The target was an ASCH domain-containing protein from Actinomycetes, and the sequence used may be only one domain of it. The binder was a nanobody of 120 residues. Both chains are numbered sequentially from their first residue, so the nanobody numbers follow no antibody scheme.

Target sequence: MTFDSQKPPQSAVRVMHLRRPYLDLVASGAKTVEVRVTYPNRRDLAPGQLIRFQAEGAHVLTRVTRVSRYASFEEMLDHEDVAAISGVPESREELLTAIRSIYDETKESLGVITLEVHVVTSES

Starting nanobody: QVQLVETGGGLVQAGGSLRLSCAASGNLSNIYFMGWFRQAPGKQRELVAAITSSGRTNYADSVKGRFTISRDNTKGSVYLQMNSLKPEDTAVYYCAAYKLDSGGLLYSYWGRGTQVTVSS

Predicted complex (target, then binder):
């Protein structure tokens, strides 16, 4: 795969849905790491990808700066900054509990992917 | 379910100080964190400072060492002490409360905002 960060990737924008409270934290710069389970259509995510996160009534354009993959949320939390994922300095256990309330054991068994993202604006 | 009212904004000279207050009312159980965001005209809203229910704090790099967030756990009130203010701190400041329900869903509640203007 060839990455070209200087090319304007208008045709390469991927849309991902994100609940509004989390989208606001991404847009503010507080949340820089998004956590997902590895559905088949996410296996080709790579650095340089543009992602437009959308919620009802809002969106934010970001660029992926890092993609990491893990077997479980516990392994992920050994390697990721909790505050970057949650947007606040919560504990590892609080974040793990919250993530597992969203994704059950079957979903977690698909694998975990993290996307480190930067908000893309004309001023940044 | 949560109502937030900011006070303490105003006009201040560069180098001055202000103290913002956020009065919270309604159902204050299970607040995950509270914080201050700010938005200047034409800019994205940014997180300025946050404080969790356990008292952990986080600050934007641009305000570290100048701003201090604190919380009155008895009343759920949150304060932002702003020292050494700069013109670039000029913005509408919003109090926010984030709640995580028993099903893991995150909800946010916002005040109307209070204007802070820092003149040179």
């Amino acid at each position: 795969m060839t990455f070209d960060s200087q090319k304007p990737p208008q045709s390469a924008v991927r849309v991902m849905h994100l609940r509004r409270p989390y989208l606001d934290l991404v847009a503010s710069g507080a949340k820089t790491v998004e956590v997902r389970v590895t559905y088949p259509n996410r296996r080709d995510l790579a650095p340089g990808q543009l992602i437009r996160f959308q919620a009802e009534g809002a969106h934010v354009l970001t660029r992926v700066t890092r993609v990491s993959r893990y077997a479980s949320f516990e392994e992920m939390l050994d390697h990721e900054d909790v505050a970057a994922i949650s947007g606040v300095p919560e504990s590892r256990e609080e974040l793990l509990t919250a993530i597992r309330s969203i994704y059950d054991e079957t979903k977690e068994s698909l694998g975990v992917i993290t996307l480190e993202v930067h908000v893309v604006t004309s001023e940044s | 379910q949560v109502q937030l009212v900011e006070t303490g904004g105003g006009l201040v000279q560069a180098g001055g100080s202000l103290r913002l207050s956020c009065a919270a009312s309604g159902n204050l159980s299970n607040i995950y964190f509270m914080g201050w965001f700010r938005q200047a005209p034409g800019k994205q809203r940014e997180l300025v400072a946050a404080i969790t229910s356990s008292g952990r704090t986080n600050y934007a790099d641009s305000v570290k060492g100048r701003f201090t967030i604190s919380r009155d756990n008895t009343k759920g009130s949150v304060y932002l002490q702003m020292n050494s203010l700069k013109p670039e701190d000029t913005a509408v400041y919003y109090c926010a409360a984030y709640k995580l329900d028993s099903g893991g869903l995150l909800y946010s509640y916002w005040g109307r905002g209070t204007q802070v203007t820092v003149s040179s």

Every structure and every binding effect described here was computed; none was measured.

In the starting model, the nanobody sat on the target through all three of its CDR loops and part of its framework. From CDR1, Y32 packed on the target's E90 and hydrogen-bonded to it, while F33 lay on V88. CDR2 covered P89 with T52, R56 and N58. CDR3 reached the region around R19, P21 and Y22: the side chain of Y98 hydrogen-bonded to the backbone of P21 and packed on P21 and L25, L105 packed on R19, L106 packed on P21 and Y22 and made a backbone hydrogen bond to R19, and S108 rested on P21. Two framework residues joined in, F37 against L25 and S28, and L47 against A30. This design was the first lead.

The first mutant carried Y98N and S108P, both in CDR3. Y98 hydrogen-bonded to the backbone of P21 and packed on P21 and L25; S108 packed on P21. The binder with both mutations was expected to bind the target far less avidly than the current lead, which stayed in place. The model could not place the new side chains reliably, so there were no new contacts to read. Asparagine lacks the aromatic ring that tyrosine laid on P21 and L25, which probably contributed, though the two mutations were never separated.

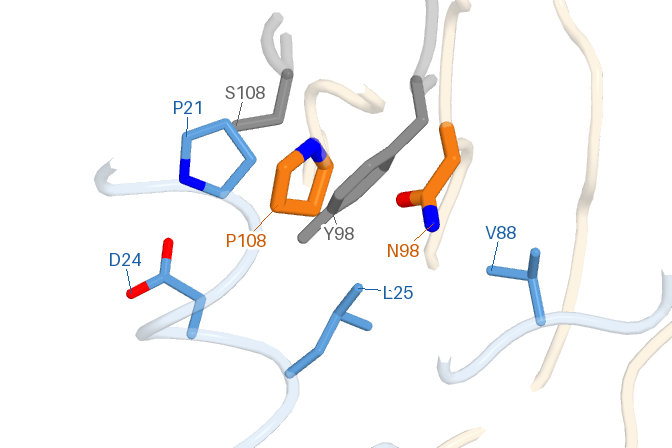
Y98N and S108P near target residues P21, D24, L25 and V88, with the old side chains in gray, the new ones in orange and the target in blue. These views use one predicted model apiece and draw its polar contacts as dashes; some don't hold up in repeat predictions, and the text doesn't count them.

The next mutant paired Y107M with S108F, neighbors in CDR3. Y107 grazed the target's R19 and P21, and S108 packed on P21. The binder with Y107M and S108F was a much weaker predicted hit than the current lead, which was kept. Again the modelled position was too uncertain to assign contacts. A large phenylalanine in place of a small serine may have been hard to accommodate beside P21, but the share owed to Y107M is unknown.

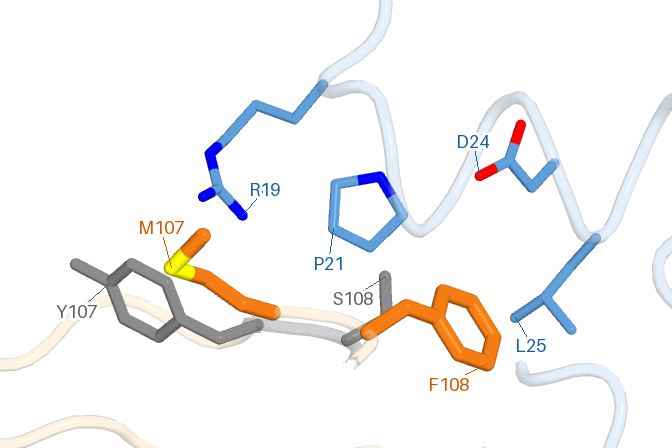
Y107M and S108F, laid onto the earlier design's pose, near target residues R19, P21, D24 and L25.

Y32D and T52I came next, in CDR1 and CDR2. Y32 packed on and hydrogen-bonded to E90, and T52 packed on P89. Introducing the pair was predicted to lower binding to the target sharply, and the lead did not change. No trustworthy placement emerged for either new residue. Aspartate and the target's E90 are both negatively charged, so repulsion is a likely part of the cause.

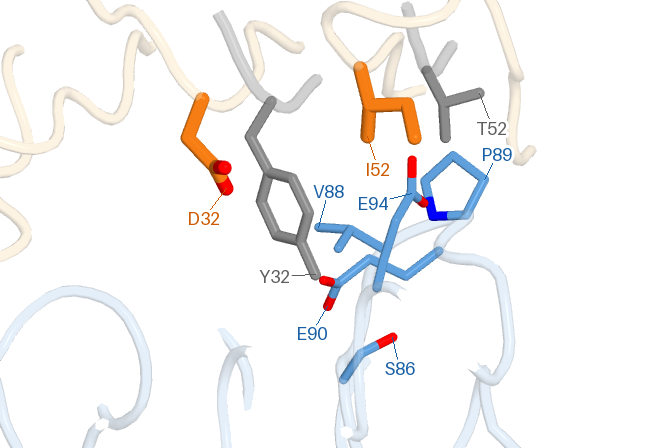
Y32D and T52I near target residues S86, V88, P89, E90 and E94.

Another mutant combined Y32N in CDR1 with R56N in CDR2. Y32 held its packing and hydrogen bond to E90, while R56 packed on P89. The binder with these two mutations was expected to bind the target less avidly than the current lead, which was retained. The new contacts could not be resolved. Both asparagines are smaller than the residues they replaced, and the loss of packing surface over E90 and P89 probably mattered.

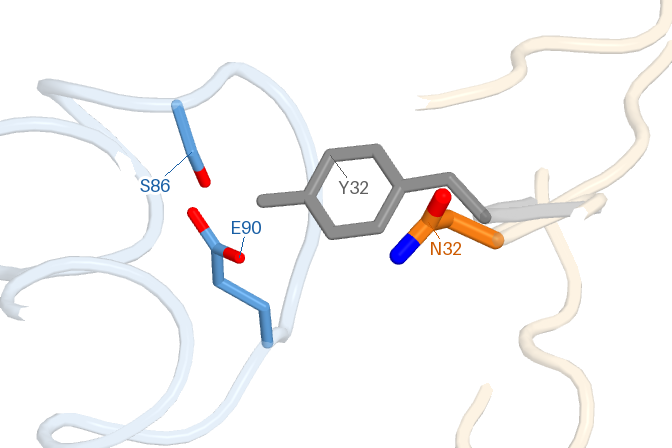
Y32N, laid onto the earlier design's pose, near target residues S86 and E90.

R56I and Y98R were then made together, in CDR2 and CDR3. R56 packed on P89; Y98 packed on P21 and L25 and hydrogen-bonded to the backbone of P21. The binder with R56I and Y98R was a far weaker predicted hit than the current lead, which remained. The model offered no dependable position for either side chain. Arginine is charged and has no aromatic ring, so it was probably a poor substitute for tyrosine against proline and leucine.

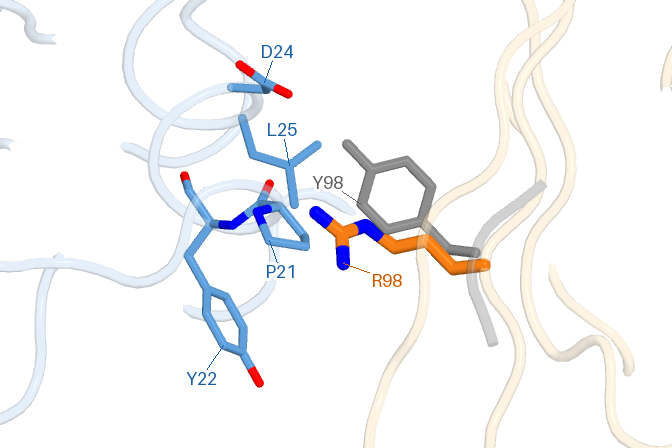
Y98R, laid onto the earlier design's pose, near target residues P21, Y22, D24 and L25.

The next mutant joined Y32S in CDR1 to S108E in CDR3. Y32 packed on and hydrogen-bonded to E90, and S108 packed on P21. Introducing the two mutations was predicted to lower binding to the target, and the lead stood. Once more the contacts were left undefined. Serine is far smaller than tyrosine and has no ring to lay on E90, a plausible part of the loss; glutamate at 108 may have added to it.

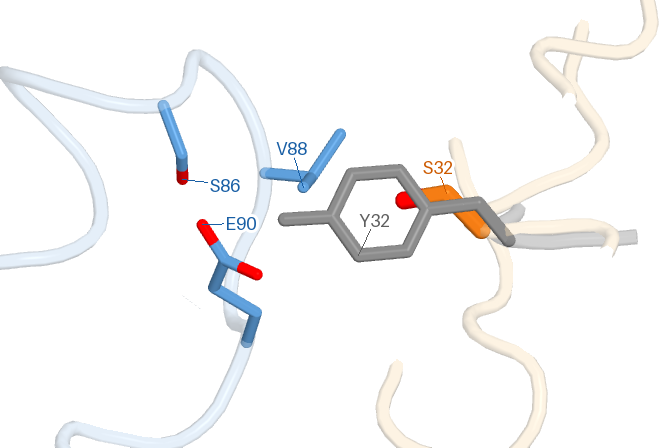
Y32S, laid onto the earlier design's pose, near target residues S86, V88 and E90.

N58G in CDR2 and L105I in CDR3 followed. N58 packed on P89, and L105 packed on R19. The binder with both mutations was expected to bind the target more avidly than the current lead, and it became the new lead. Yet in the model G58 only brushed P89, and I105 only brushed R19. The contacts do not explain the gain, and nothing shows which mutation produced it.

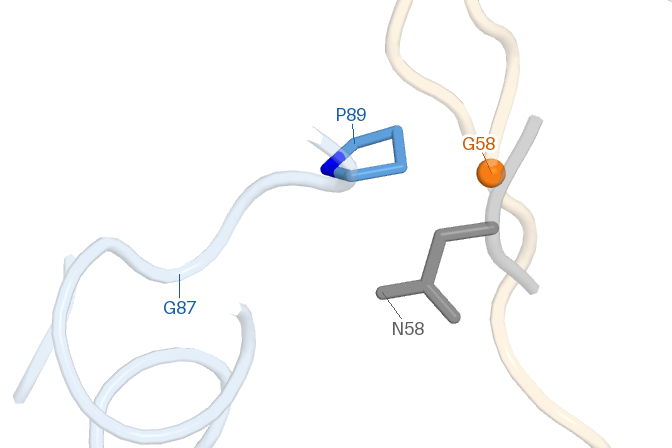
N58G near target residues G87 and P89.

To this lead a single mutation was added, L100R in CDR3. L100 packed on A98. The binder with L100R was a far stronger predicted hit than the current lead, and it took over as lead. R100 kept the packing on A98 and formed a salt bridge with E90. Elsewhere, Y32 now also packed on V88, and G104 and L106 made backbone hydrogen bonds to Y22, while R56 lost its packing on E90 and L106 its packing on P21. Since the mutation was made alone, the gain belongs to it, and the attraction of opposite charges at E90 is the likeliest reason.

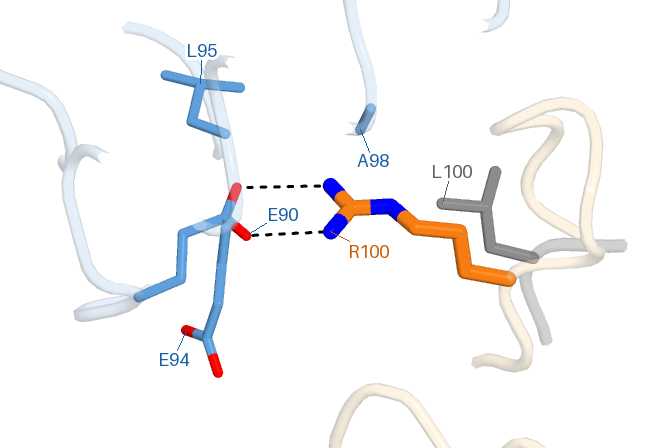
L100R near target residues E90, E94, L95 and A98.

I105L and Y107N were tried next in CDR3, the first restoring the starting residue. I105 packed on R19 in the current lead, and Y107 barely met R19 and P21. Introducing the pair was predicted to lower binding to the target greatly, so the lead was unchanged. L105 still packed on R19, and N107 even gained a hydrogen bond to it. However, the backbone hydrogen bonds from G104 and L106 to Y22 disappeared, as did the packing of W110 on D24. Those losses may outweigh the new bond, though the two mutations cannot be told apart.

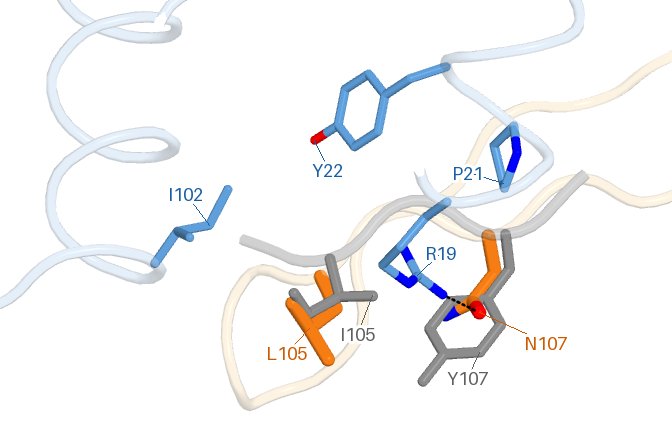
I105L and Y107N near target residues R19, P21, Y22 and I102.

T57Y in CDR2 was made alone. T57 only skimmed P89. The binder with T57Y was expected to bind the target about as avidly as the current lead, which was kept. Y57 also only skimmed P89, so the larger aromatic side chain probably found little to hold there.

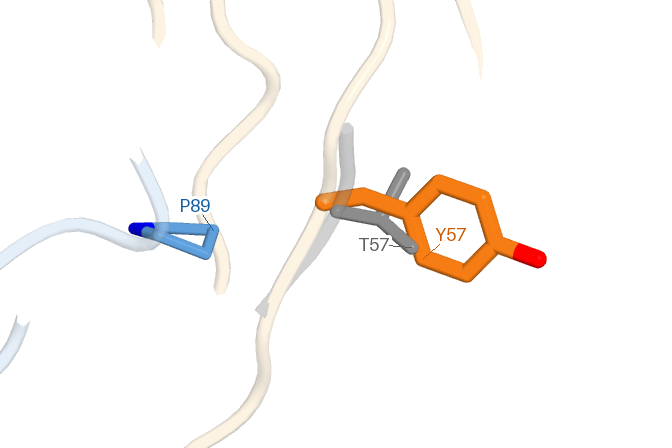
T57Y near target residue P89.

Y98F was combined with G103V, both in CDR3. Y98 hydrogen-bonded to the backbone of P21 and packed on P21 and L25; G103 lightly touched S101 and I102. The binder with Y98F and G103V was a much weaker predicted hit than the current lead, which held. F98 kept the packing on P21 and L25 but, having no hydroxyl, lost the hydrogen bond. The backbone hydrogen bonds from G104 and L106 to Y22 went too. The missing hydroxyl probably cost something, but V103 may share the blame.

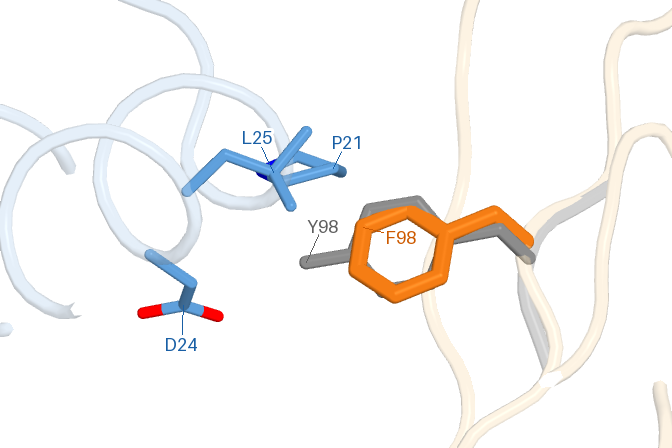
Y98F near target residues P21, D24 and L25.

Y32M in CDR1 and S54R in CDR2 made up the next mutant. Y32 packed on V88 and E90 and hydrogen-bonded to E90, while S54 scarcely touched E94. Introducing both was predicted to lower binding to the target severely, and the lead was not replaced. M32 still packed on V88 and E90, without the hydrogen bond, and R54 found no steady partner on the target. F37, L47 and R56 lost packing on S28, A30 and P89 respectively. Methionine is not aromatic, which may have made it a poorer cover for this patch.

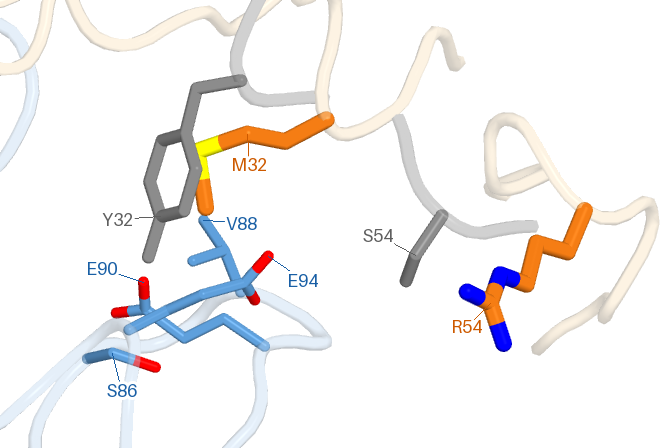
Y32M and S54R near target residues S86, V88, E90 and E94.

R56L in CDR2 was then paired with R100L in CDR3, the latter restoring the starting residue. R56 packed on P89 and S91; R100 held its salt bridge with E90 and packed on A98. The binder with the two leucines was expected to bind the target far less avidly than the current lead, which carried on. L56 packed on P89 and E90, and L100 still packed on A98, but the salt bridge was gone. Losing that charge pairing is the likeliest main cause, in keeping with the effect of L100R alone.

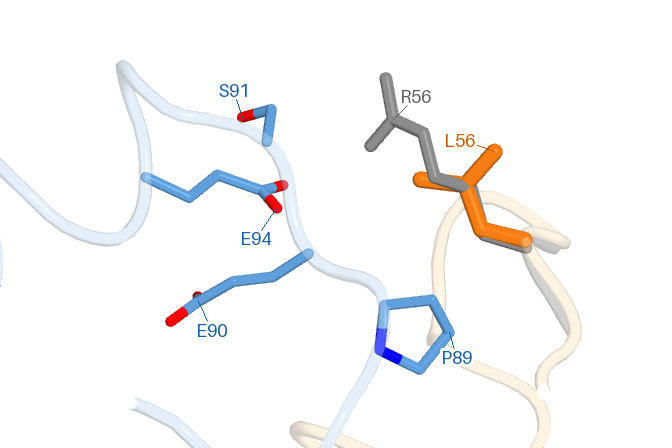
R56L near target residues P89, E90, S91 and E94.

Y32F in CDR1 and T57I in CDR2 came together. Y32 packed on V88 and E90 and hydrogen-bonded to E90; T57 just reached P89. The binder with Y32F and T57I was a stronger predicted hit than the current lead, and it became the lead in turn. F32 kept the packing on V88 and E90 without the hydrogen bond, I57 still just reached P89, and R56 regained packing on E90. The aromatic ring at 32 seems to matter more than its hydroxyl, although T57I may have contributed.

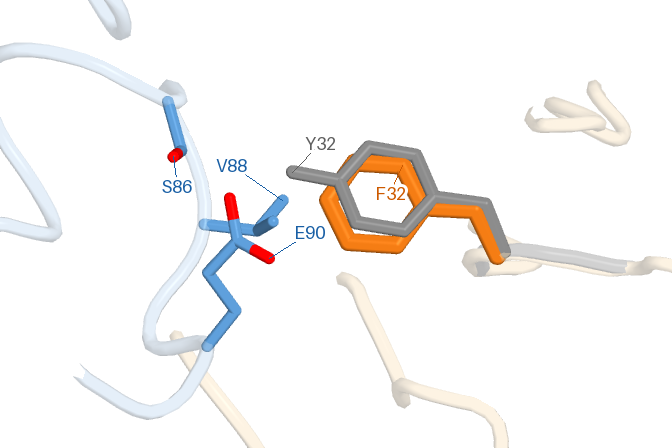
Y32F near target residues S86, V88 and E90.

A50I in CDR2 and R100E in CDR3 formed another mutant. A50 barely met V88, and R100 made the salt bridge with E90 and packed on A98. Introducing the pair was predicted to lower binding to the target drastically, and the lead stayed. The new side chains had no reliable placement. Glutamate at 100 would put a negative charge where a positive one had paired with E90, so repulsion is the probable reason, with the part played by I50 unknown.

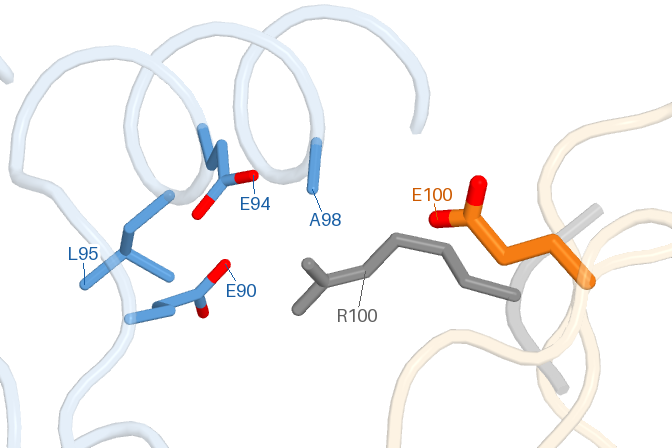
R100E, laid onto the earlier design's pose, near target residues E90, E94, L95 and A98.

The best design overall was therefore the lead carrying Y32F, T57I, N58G, L100R and L105I, predicted to bind far better than the starting nanobody.

Final nanobody: QVQLVETGGGLVQAGGSLRLSCAASGNLSNIFFMGWFRQAPGKQRELVAAITSSGRIGYADSVKGRFTISRDNTKGSVYLQMNSLKPEDTAVYYCAAYKRDSGGILYSYWGRGTQVTVSS

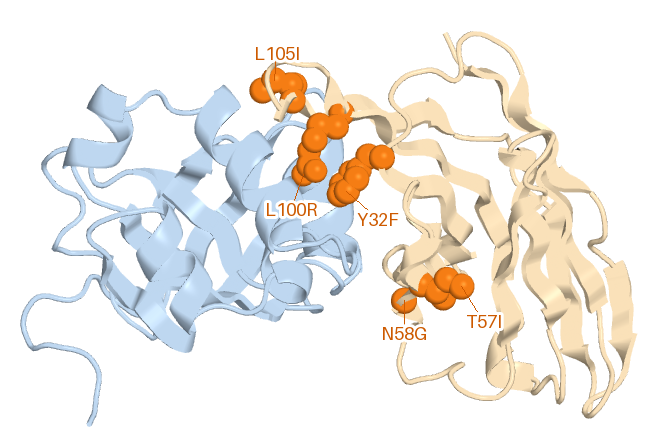
The whole final complex, with the target in pale blue, the nanobody in pale orange and the side chains that differ from the start as orange spheres.

What the predictions favor on this target is, first, a positive charge facing E90. Arginine at 100 is the best supported choice: it helped when added alone, and both mutants that removed it, to leucine or glutamate, fell far behind, each with a second mutation present. Position 32 favors an aromatic side chain over V88 and E90. Phenylalanine did well there, while aspartate, asparagine, serine and methionine all came with losses, though every one of these had a partner.

Position 98 favors tyrosine, whose ring covers P21 and L25 and whose hydroxyl bonds to the backbone of P21; asparagine, arginine and phenylalanine all accompanied large losses, again never alone. Arginine at 56, lying over P89, E90 and S91, is worth keeping, since asparagine, isoleucine and leucine each appeared in a weaker mutant. So is the small serine at 108 beside P21, where proline, phenylalanine and glutamate fared no better. Tyrosine at 107 also looks safer left alone, even though it touches little.

Other positions are less settled. Isoleucine at 105 and glycine at 58 arrived together in a better design, and going back to leucine at 105 coincided with a loss, but neither was tested singly. Position 57 tolerated tyrosine and probably has little influence. Above all, the predictions advise against placing negative charge near E90, and against giving up the aromatic cover at 32 and 98.